Designing a nanobody against an HPt domain protein

The target is an HPt domain-containing protein from Bacteroidota, and the sequence here may be just one domain of it. The site is an almost entirely helical surface that mixes polar and hydrophobic side chains.

Target: MDIKWNTSLLDLKNLIGISRGDPDQILKYLEQFQKLIPPRLAQLQQGLGKKDREMIRKIVHQMSPQLQFFGIEGIGTTITRLEFEYETLPMEELEDLVKHLIINLESALLEIVRIIRTYFK

Starting nanobody: EVQLVESGGGLVQPGGSLRLSCTASGMISGINSMGWYRQAPGNQRELAATIFSDGTAYYADSVKGRFTISRDKNTVYLQMNSLKPEDTAVYYCHLRALGPDLLAEDYWGQGTQVTVSS

Backbone model:
Amino acid sequence: MDIKWNTSLLDLKNLIGISRGDPDQILKYLEQFQKLIPPRLAQLQQGLGKKDREMIRKIVHQMSPQLQFFGIEGIGTTITRLEFEYETLPMEELEDLVKHLIINLESALLEIVRIIRTYFK
Amino acid sequence: EVQLVESGGGLVQPGGSLRLSCTASGMISGINSMGWYRQAPGNQRELAATIFSDGTAYYADSVKGRFTISRDKNTVYLQMNSLKPEDTAVYYCHLRALGPDLLAEDYWGQGTQVTVSS
Repeated sequence: MDIKWNTSLLDLKNLIGISRGDPDQILKYLEQFQKLIPPRLAQLQQGLGKKDREMIRKIVHQMSPQLQFFGIEGIGTTITRLEFEYETLPMEELEDLVKHLIINLESALLEIVRIIRTYFK
Repeated sequence: EVQLVESGGGLVQPGGSLRLSCTASGMISGINSMGWYRQAPGNQRELAATIFSDGTAYYADSVKGRFTISRDKNTVYLQMNSLKPEDTAVYYCHLRALGPDLLAEDYWGQGTQVTVSS
């Protein structure tokens, strides 16, 4: 199923594949993203504020399969570095990676709202 | 119902090479990464190498420059060159995927023995 949702932030190929093109299943996954990610954003903000490397790594580890599945563009290297280099990165660089992740997740959530409104309402 | 089938382990002399492979089968919702962990006797299991679905690879410092990970669809390979006695371990294939409820699921192979000895 080719869905042209005019999005540069999300590559939904994986989501569509696993849903086998079923619109109801696609919508269910999009709604699960809206439910699961905001608490993780709040935790990332806390980890950033506390400069807590272990907390940040744990949150990123838990999210990585979800983020990869939703095809969020531009964060693959950021996720990998936060997950596996968190102990050795200079704190300033670690913080920049977390901020980059947060900004992209916030943008992806807005894009998902637009997709749901446009194609499923 | 996900199954990981490993092959390629064995006995090799120091300086030698081995190539491990692992094929994932079953109902796999979306592979995030595939890789190899290893466990020497008396030690904890540790990451050797992993490759993400976007092609990004990560290596433990102890194997950088000697091991190369690659992936073709549902099969992951570990090319191990310049093997040292310290590389002796059981090597476990690992797959991380997204489950039906969007939670991460980790799958492990049964392990393949790599022994580097004179």

Residues are numbered sequentially along each chain, without an antibody numbering scheme. All structures and outcomes here are computational predictions, judged at the interface, and none is measured. Each mutant is made from the best design so far, the current lead, and compared with it.

The first mutant, L103I in CDR3, is predicted to stabilize the complex. The starting nanobody cannot be placed reliably on the target, while this one can. Yet I103 makes no consistent contact, so the contacts do not explain the gain. This mutant becomes the current lead.

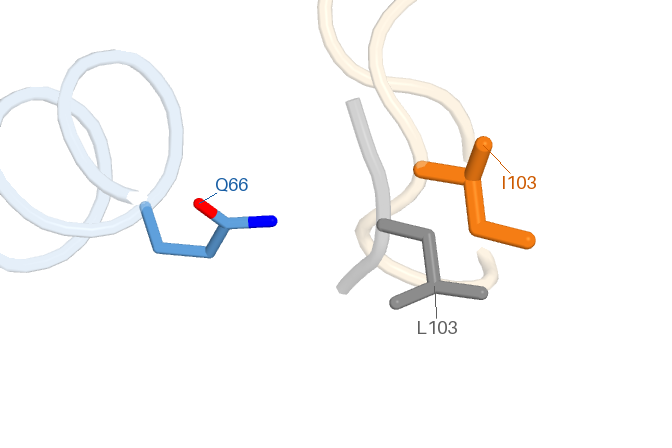
L103I beside target Q66, with the old side chain in gray, the new one in orange and the target in blue. The close-ups each come from a single predicted structure, whose polar contacts are dashed; the text follows the consensus of the predictions, so the two can differ.

With S29F/Y58W/A104P, computed binding goes up. In CDR1, the small S29 only grazes target I18, whereas F29 nestles against target I18, Y29 and F69, a hydrophobic cluster well suited to an aromatic ring. In CDR2, W58 keeps the tyrosine's contacts with target T80 and F84 but drops E85. In CDR3, P104 meets target P65 as alanine does, and binder N32 gains a hydrogen bond to target S64. The three mutations share the credit, and all carry forward.

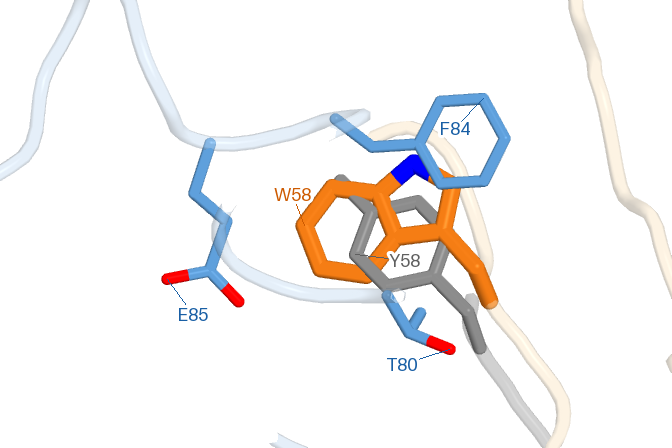
Y58W with target T80, F84 and E85.

D54E/R96K/L98Y makes predicted binding much weaker. In the current lead, D54 rests against target Q68, R96 hydrogen-bonds to target H61, and L98 covers target P65, Q66 and F69. The mutant has no reliable placement, so the damage cannot be traced to one mutation, and the current lead stays.

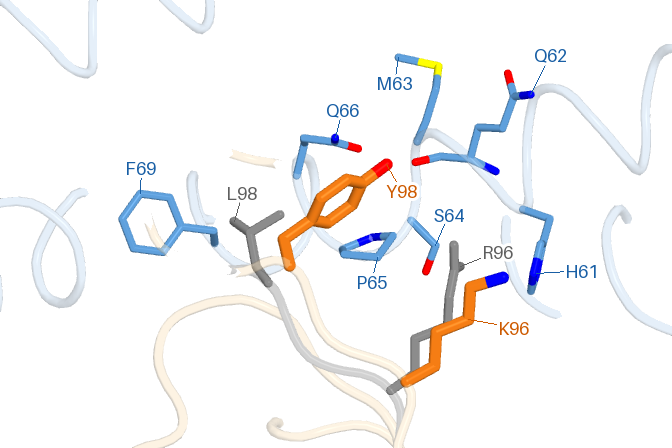
L98Y and R96K laid onto the earlier design's pose, with target residues including H61, P65, Q66 and F69.

F29V/D54Q/A57N brings a large predicted loss. V29 still reaches target I18 and F69 but misses Y29, plausibly because valine is shorter. Q54 trades contact with target Q68 for a hydrogen bond to the backbone of G76, and N57 loses alanine's faint contact with target T80. Binder W58 also lets go of T80, and binder R96 loses a hydrogen bond to target H61, so the disturbance spreads beyond the mutated positions.

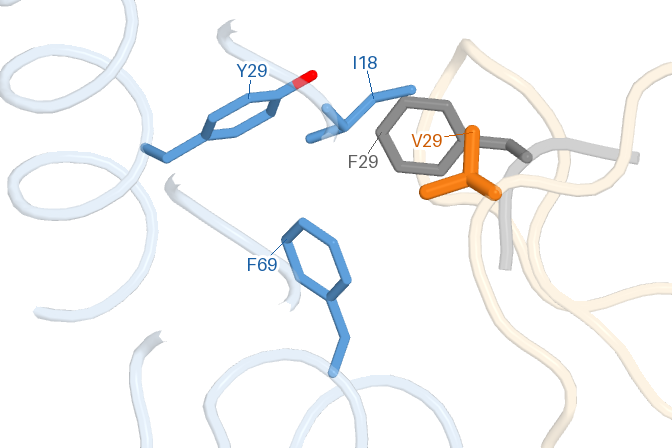
F29V with target I18, Y29 and F69.

F52R, in CDR2, is predicted to stabilize the complex greatly. The phenylalanine lies against target Q68, T80 and F84. Arginine instead hydrogen-bonds to target S64 and Q68 and runs along G76 and I79, while binder S53 swaps its hydrogen bond to Q68 for a packing contact. This patch probably suits a long, flexible side chain with hydrogen-bond donors at its tip. F52R joins the current lead.

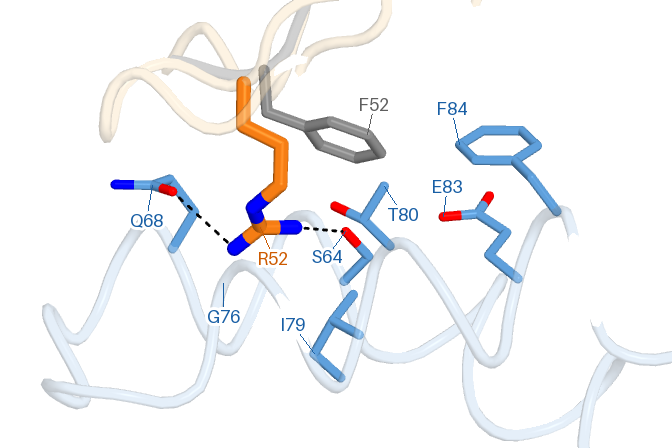
F52R among target S64, Q68, G76, I79, T80, E83 and F84.

For T50I/R52K/P104Y, computed binding drops sharply. Before the change, T50 in CDR2 touches target F84, R52 bridges target S64 and Q68, and P104 meets target P65. Afterward, no dependable arrangement emerges. Lysine keeps arginine's charge without its branched tip, which may matter, but the other two mutations could also be responsible.

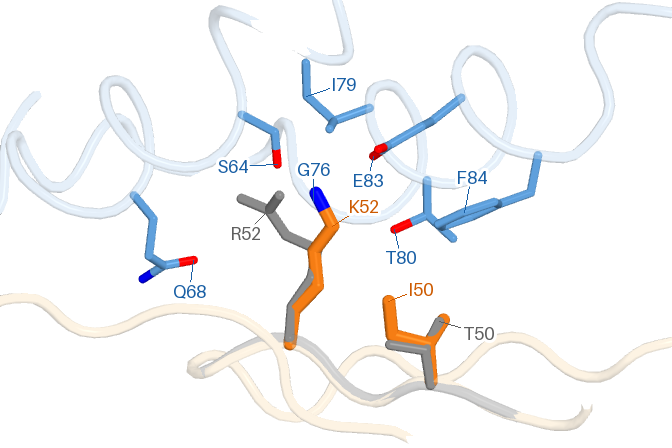
R52K and T50I laid onto the earlier design's pose, with target residues including S64, Q68 and F84.

F29I/R52S/W58P is predicted to destabilize the complex severely. It removes the ring facing target I18, Y29 and F69, the arginine reaching target S64 and Q68, and the tryptophan that covers target T80 and F84 and now hydrogen-bonds to E85. The nanobody's position becomes uncertain, perhaps because the smaller replacements leave too much surface uncovered.

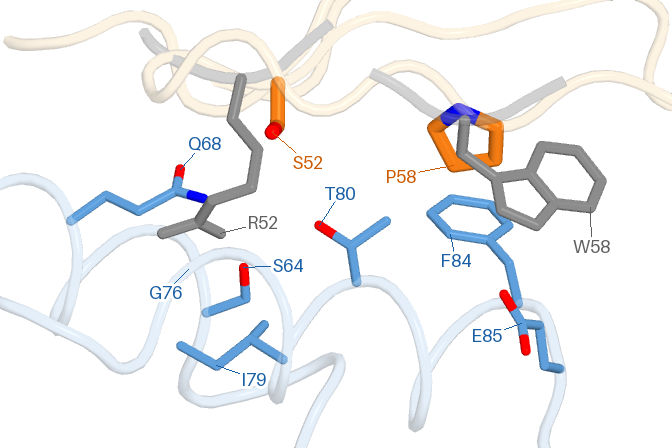
R52S and W58P with target residues including S64, Q68, T80, F84 and E85.

T50I/D54N/L102G gives far weaker predicted binding. In the current lead, L102 in CDR3 sits among target Y29, Q32, F69 and F70, and its backbone hydrogen-bonds to target Q66. T50 touches target F84, and D54 only brushes target Q68 and G76. Glycine would vacate the leucine's largely aromatic niche, a plausible cause, but the mutant cannot be placed reliably and no mutation is isolated.

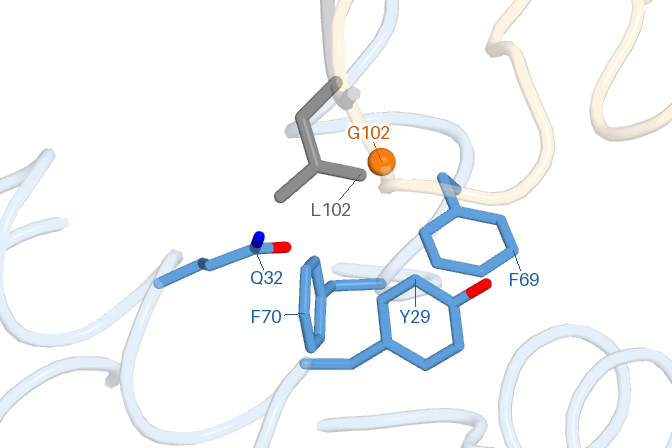
L102G with target Y29, Q32, F69 and F70.

With T56I/R96V/A97M, the predicted loss is large. I56 in CDR2 keeps threonine's contacts with target G76 and T80. V96 retains target P65 but gives up H61, and its side chain cannot form hydrogen bonds. M97 loses alanine's light touch on P65. Although binder R52 and S53 gain contacts with target Q68, binder F29 parts from target Y29 and binder N32 loses its hydrogen bonds to target S64.

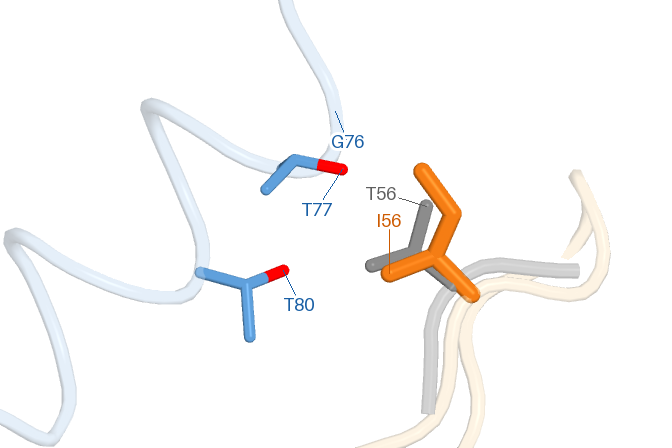
T56I with target G76, T77 and T80.

R52Y sends computed binding far down. Tyrosine lies against target T80 and F84, much like the original phenylalanine, and hydrogen-bonds to target E83. Arginine's links to target S64, Q68, G76 and I79 disappear, and binder T56 loses G76 too. Binder S53 regains its hydrogen bond to Q68, without making up the difference. Both aromatic residues seem to settle on a less rewarding patch than arginine does.

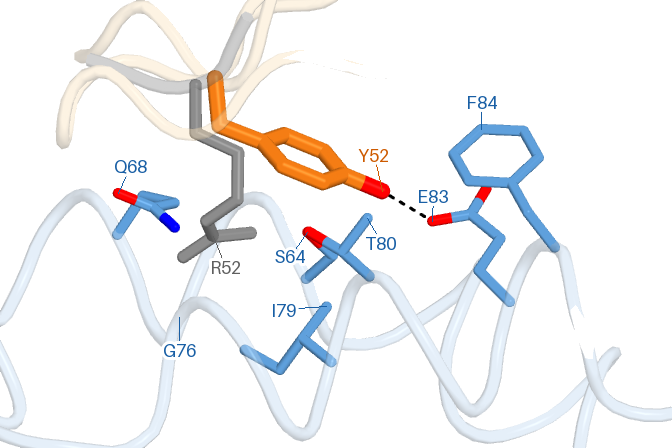
R52Y with target residues including S64, Q68, T80, E83 and F84.

R96Q weakens predicted binding. Glutamine keeps the hydrogen bond to the backbone of target H61 and the contact with P65, but no longer bonds to or rests against the histidine side chain. Binder N32 also loses its bond to the backbone of target S64, and binder R52 leaves target I79. A shorter, neutral donor apparently does only part of arginine's job, so R96 stays.

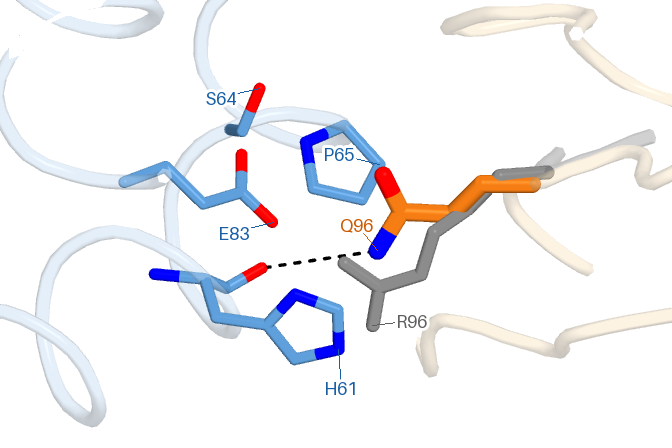
R96Q with target H61, S64, P65 and E83.

T56L/R96T/P104Q is predicted to destabilize the complex substantially. L56 keeps target G76 but loses T80, and T96 has no lasting contact. Q104 holds on to target P65 and adds packing and a hydrogen bond with H61, yet reaching the histidine from here does not rescue this combination. Binder N32 and R52 also lose hydrogen bonding to target S64, and binder F29 loses target Y29.

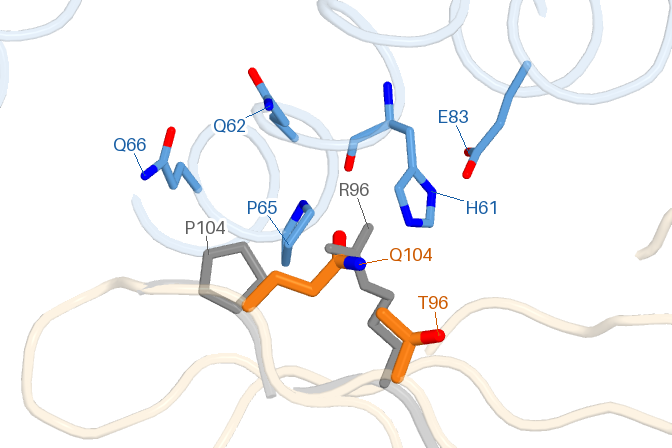
P104Q and R96T with target H61, Q62, P65, Q66 and E83.

P100I, in CDR3, leaves predicted binding about the same. The proline only skims target Y29, and isoleucine finds no regular partner, which suggests a peripheral position. Binder I31 and N32 gain hydrogen bonds to target Q68, while N32 loses its bond to the backbone of target S64 and binder S53 comes away from Q68. The mutation is not carried forward.

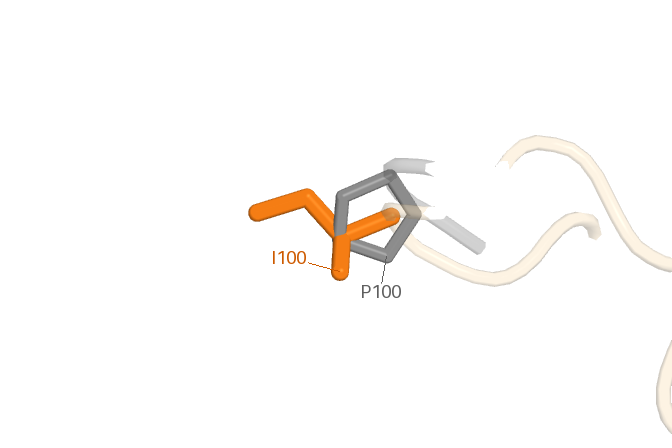
P100I, with no target residue close enough to be drawn.

R96Y produces a large predicted loss. Tyrosine reproduces arginine's hydrogen bonds to target H61 and its packing against H61 and P65, so these contacts do not explain the result. Elsewhere, binder N32 gains contact with target S64, and binder R52 loses its hydrogen bond to target Q68. That loss may contribute, as may the change in charge and shape.

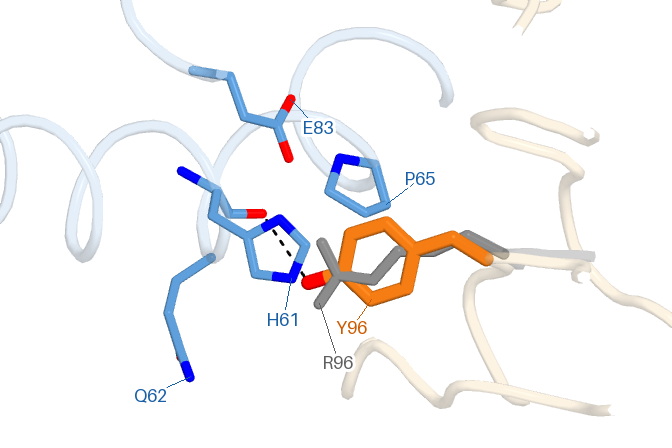
R96Y with target H61, Q62, P65 and E83.

With T56I/R96I/L98I, computed binding falls steeply. I56 adds target T77 to its existing neighbors, and I98 keeps leucine's contacts with target P65, Q66 and F69. But I96 touches only P65, binder R52 loses its hydrogen bonds to target S64 and Q68, and binder N32 loses its bond to the S64 backbone. Hydrophobic contact seems a poor substitute for this polar network.

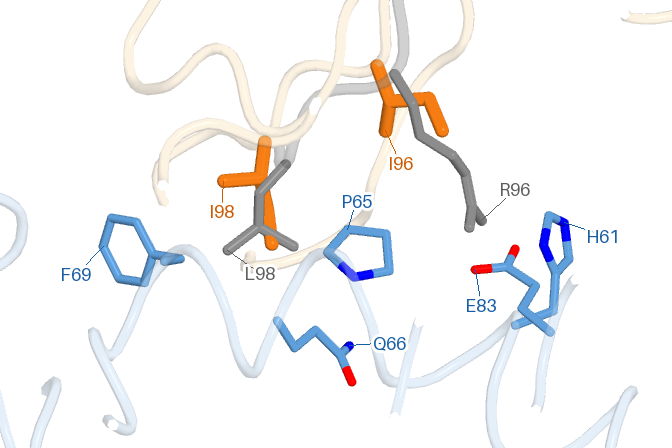
L98I and R96I with target H61, P65, Q66, F69 and E83.

R52Y/W58L/R96H makes predicted binding far weaker. It replaces both arginines that bond to target H61, S64 and Q68, along with the tryptophan over target T80 and F84, and no trustworthy placement results. R52Y is already costly alone, while the shares of the other mutations are unknown.

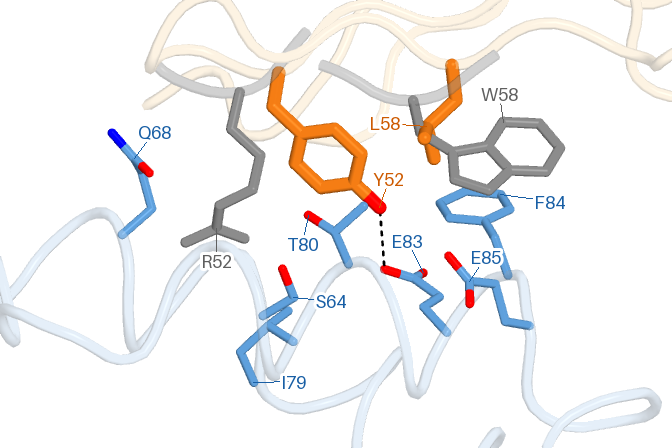
R52Y and W58L with target residues including S64, Q68, T80, F84 and E85.

The best design overall is S29F/F52R/Y58W/L103I/A104P, with a confidently modelled interface and far stronger predicted binding than the start.

Final nanobody: EVQLVESGGGLVQPGGSLRLSCTASGMIFGINSMGWYRQAPGNQRELAATIRSDGTAWYADSVKGRFTISRDKNTVYLQMNSLKPEDTAVYYCHLRALGPDLIPEDYWGQGTQVTVSS

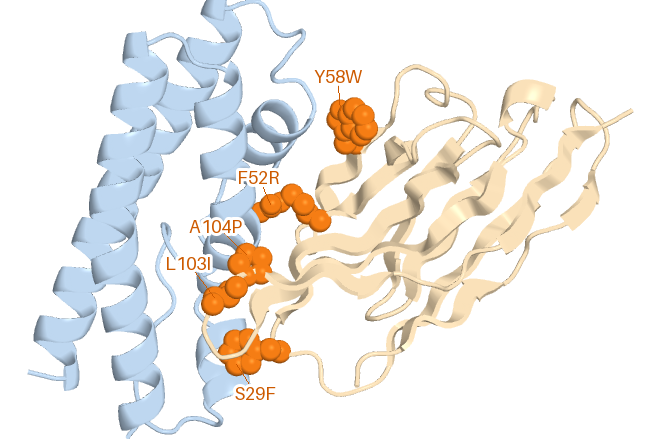
The final complex, with the target in pale blue, the binder in pale orange and the side chains that differ from the start as orange spheres.

The predictions favor a polar center flanked by hydrophobic contacts. The clearest evidence, from single mutations, is for arginine at binder position 52, reaching target S64 and Q68, and at position 96, engaging target H61. Binder N32 supports them by hydrogen-bonding to S64.

On one flank, the favored design places aromatic F29 and aliphatic L98 and L102 around target F69, with binder P104 against target P65. On the other, binder L47, T50 and the broad ring of W58 gather around target F84, while binder T56 covers target G76 and T80. These preferences are less certain, since they rest on modelled contacts and combined mutations.

The predictions argue against aromatic replacements for either arginine, shorter side chains at binder position 96 and, more tentatively, smaller ones at 29, 58 and 102. They favor keeping both flanks filled and the hydrogen bonds to target H61, S64 and Q68 intact.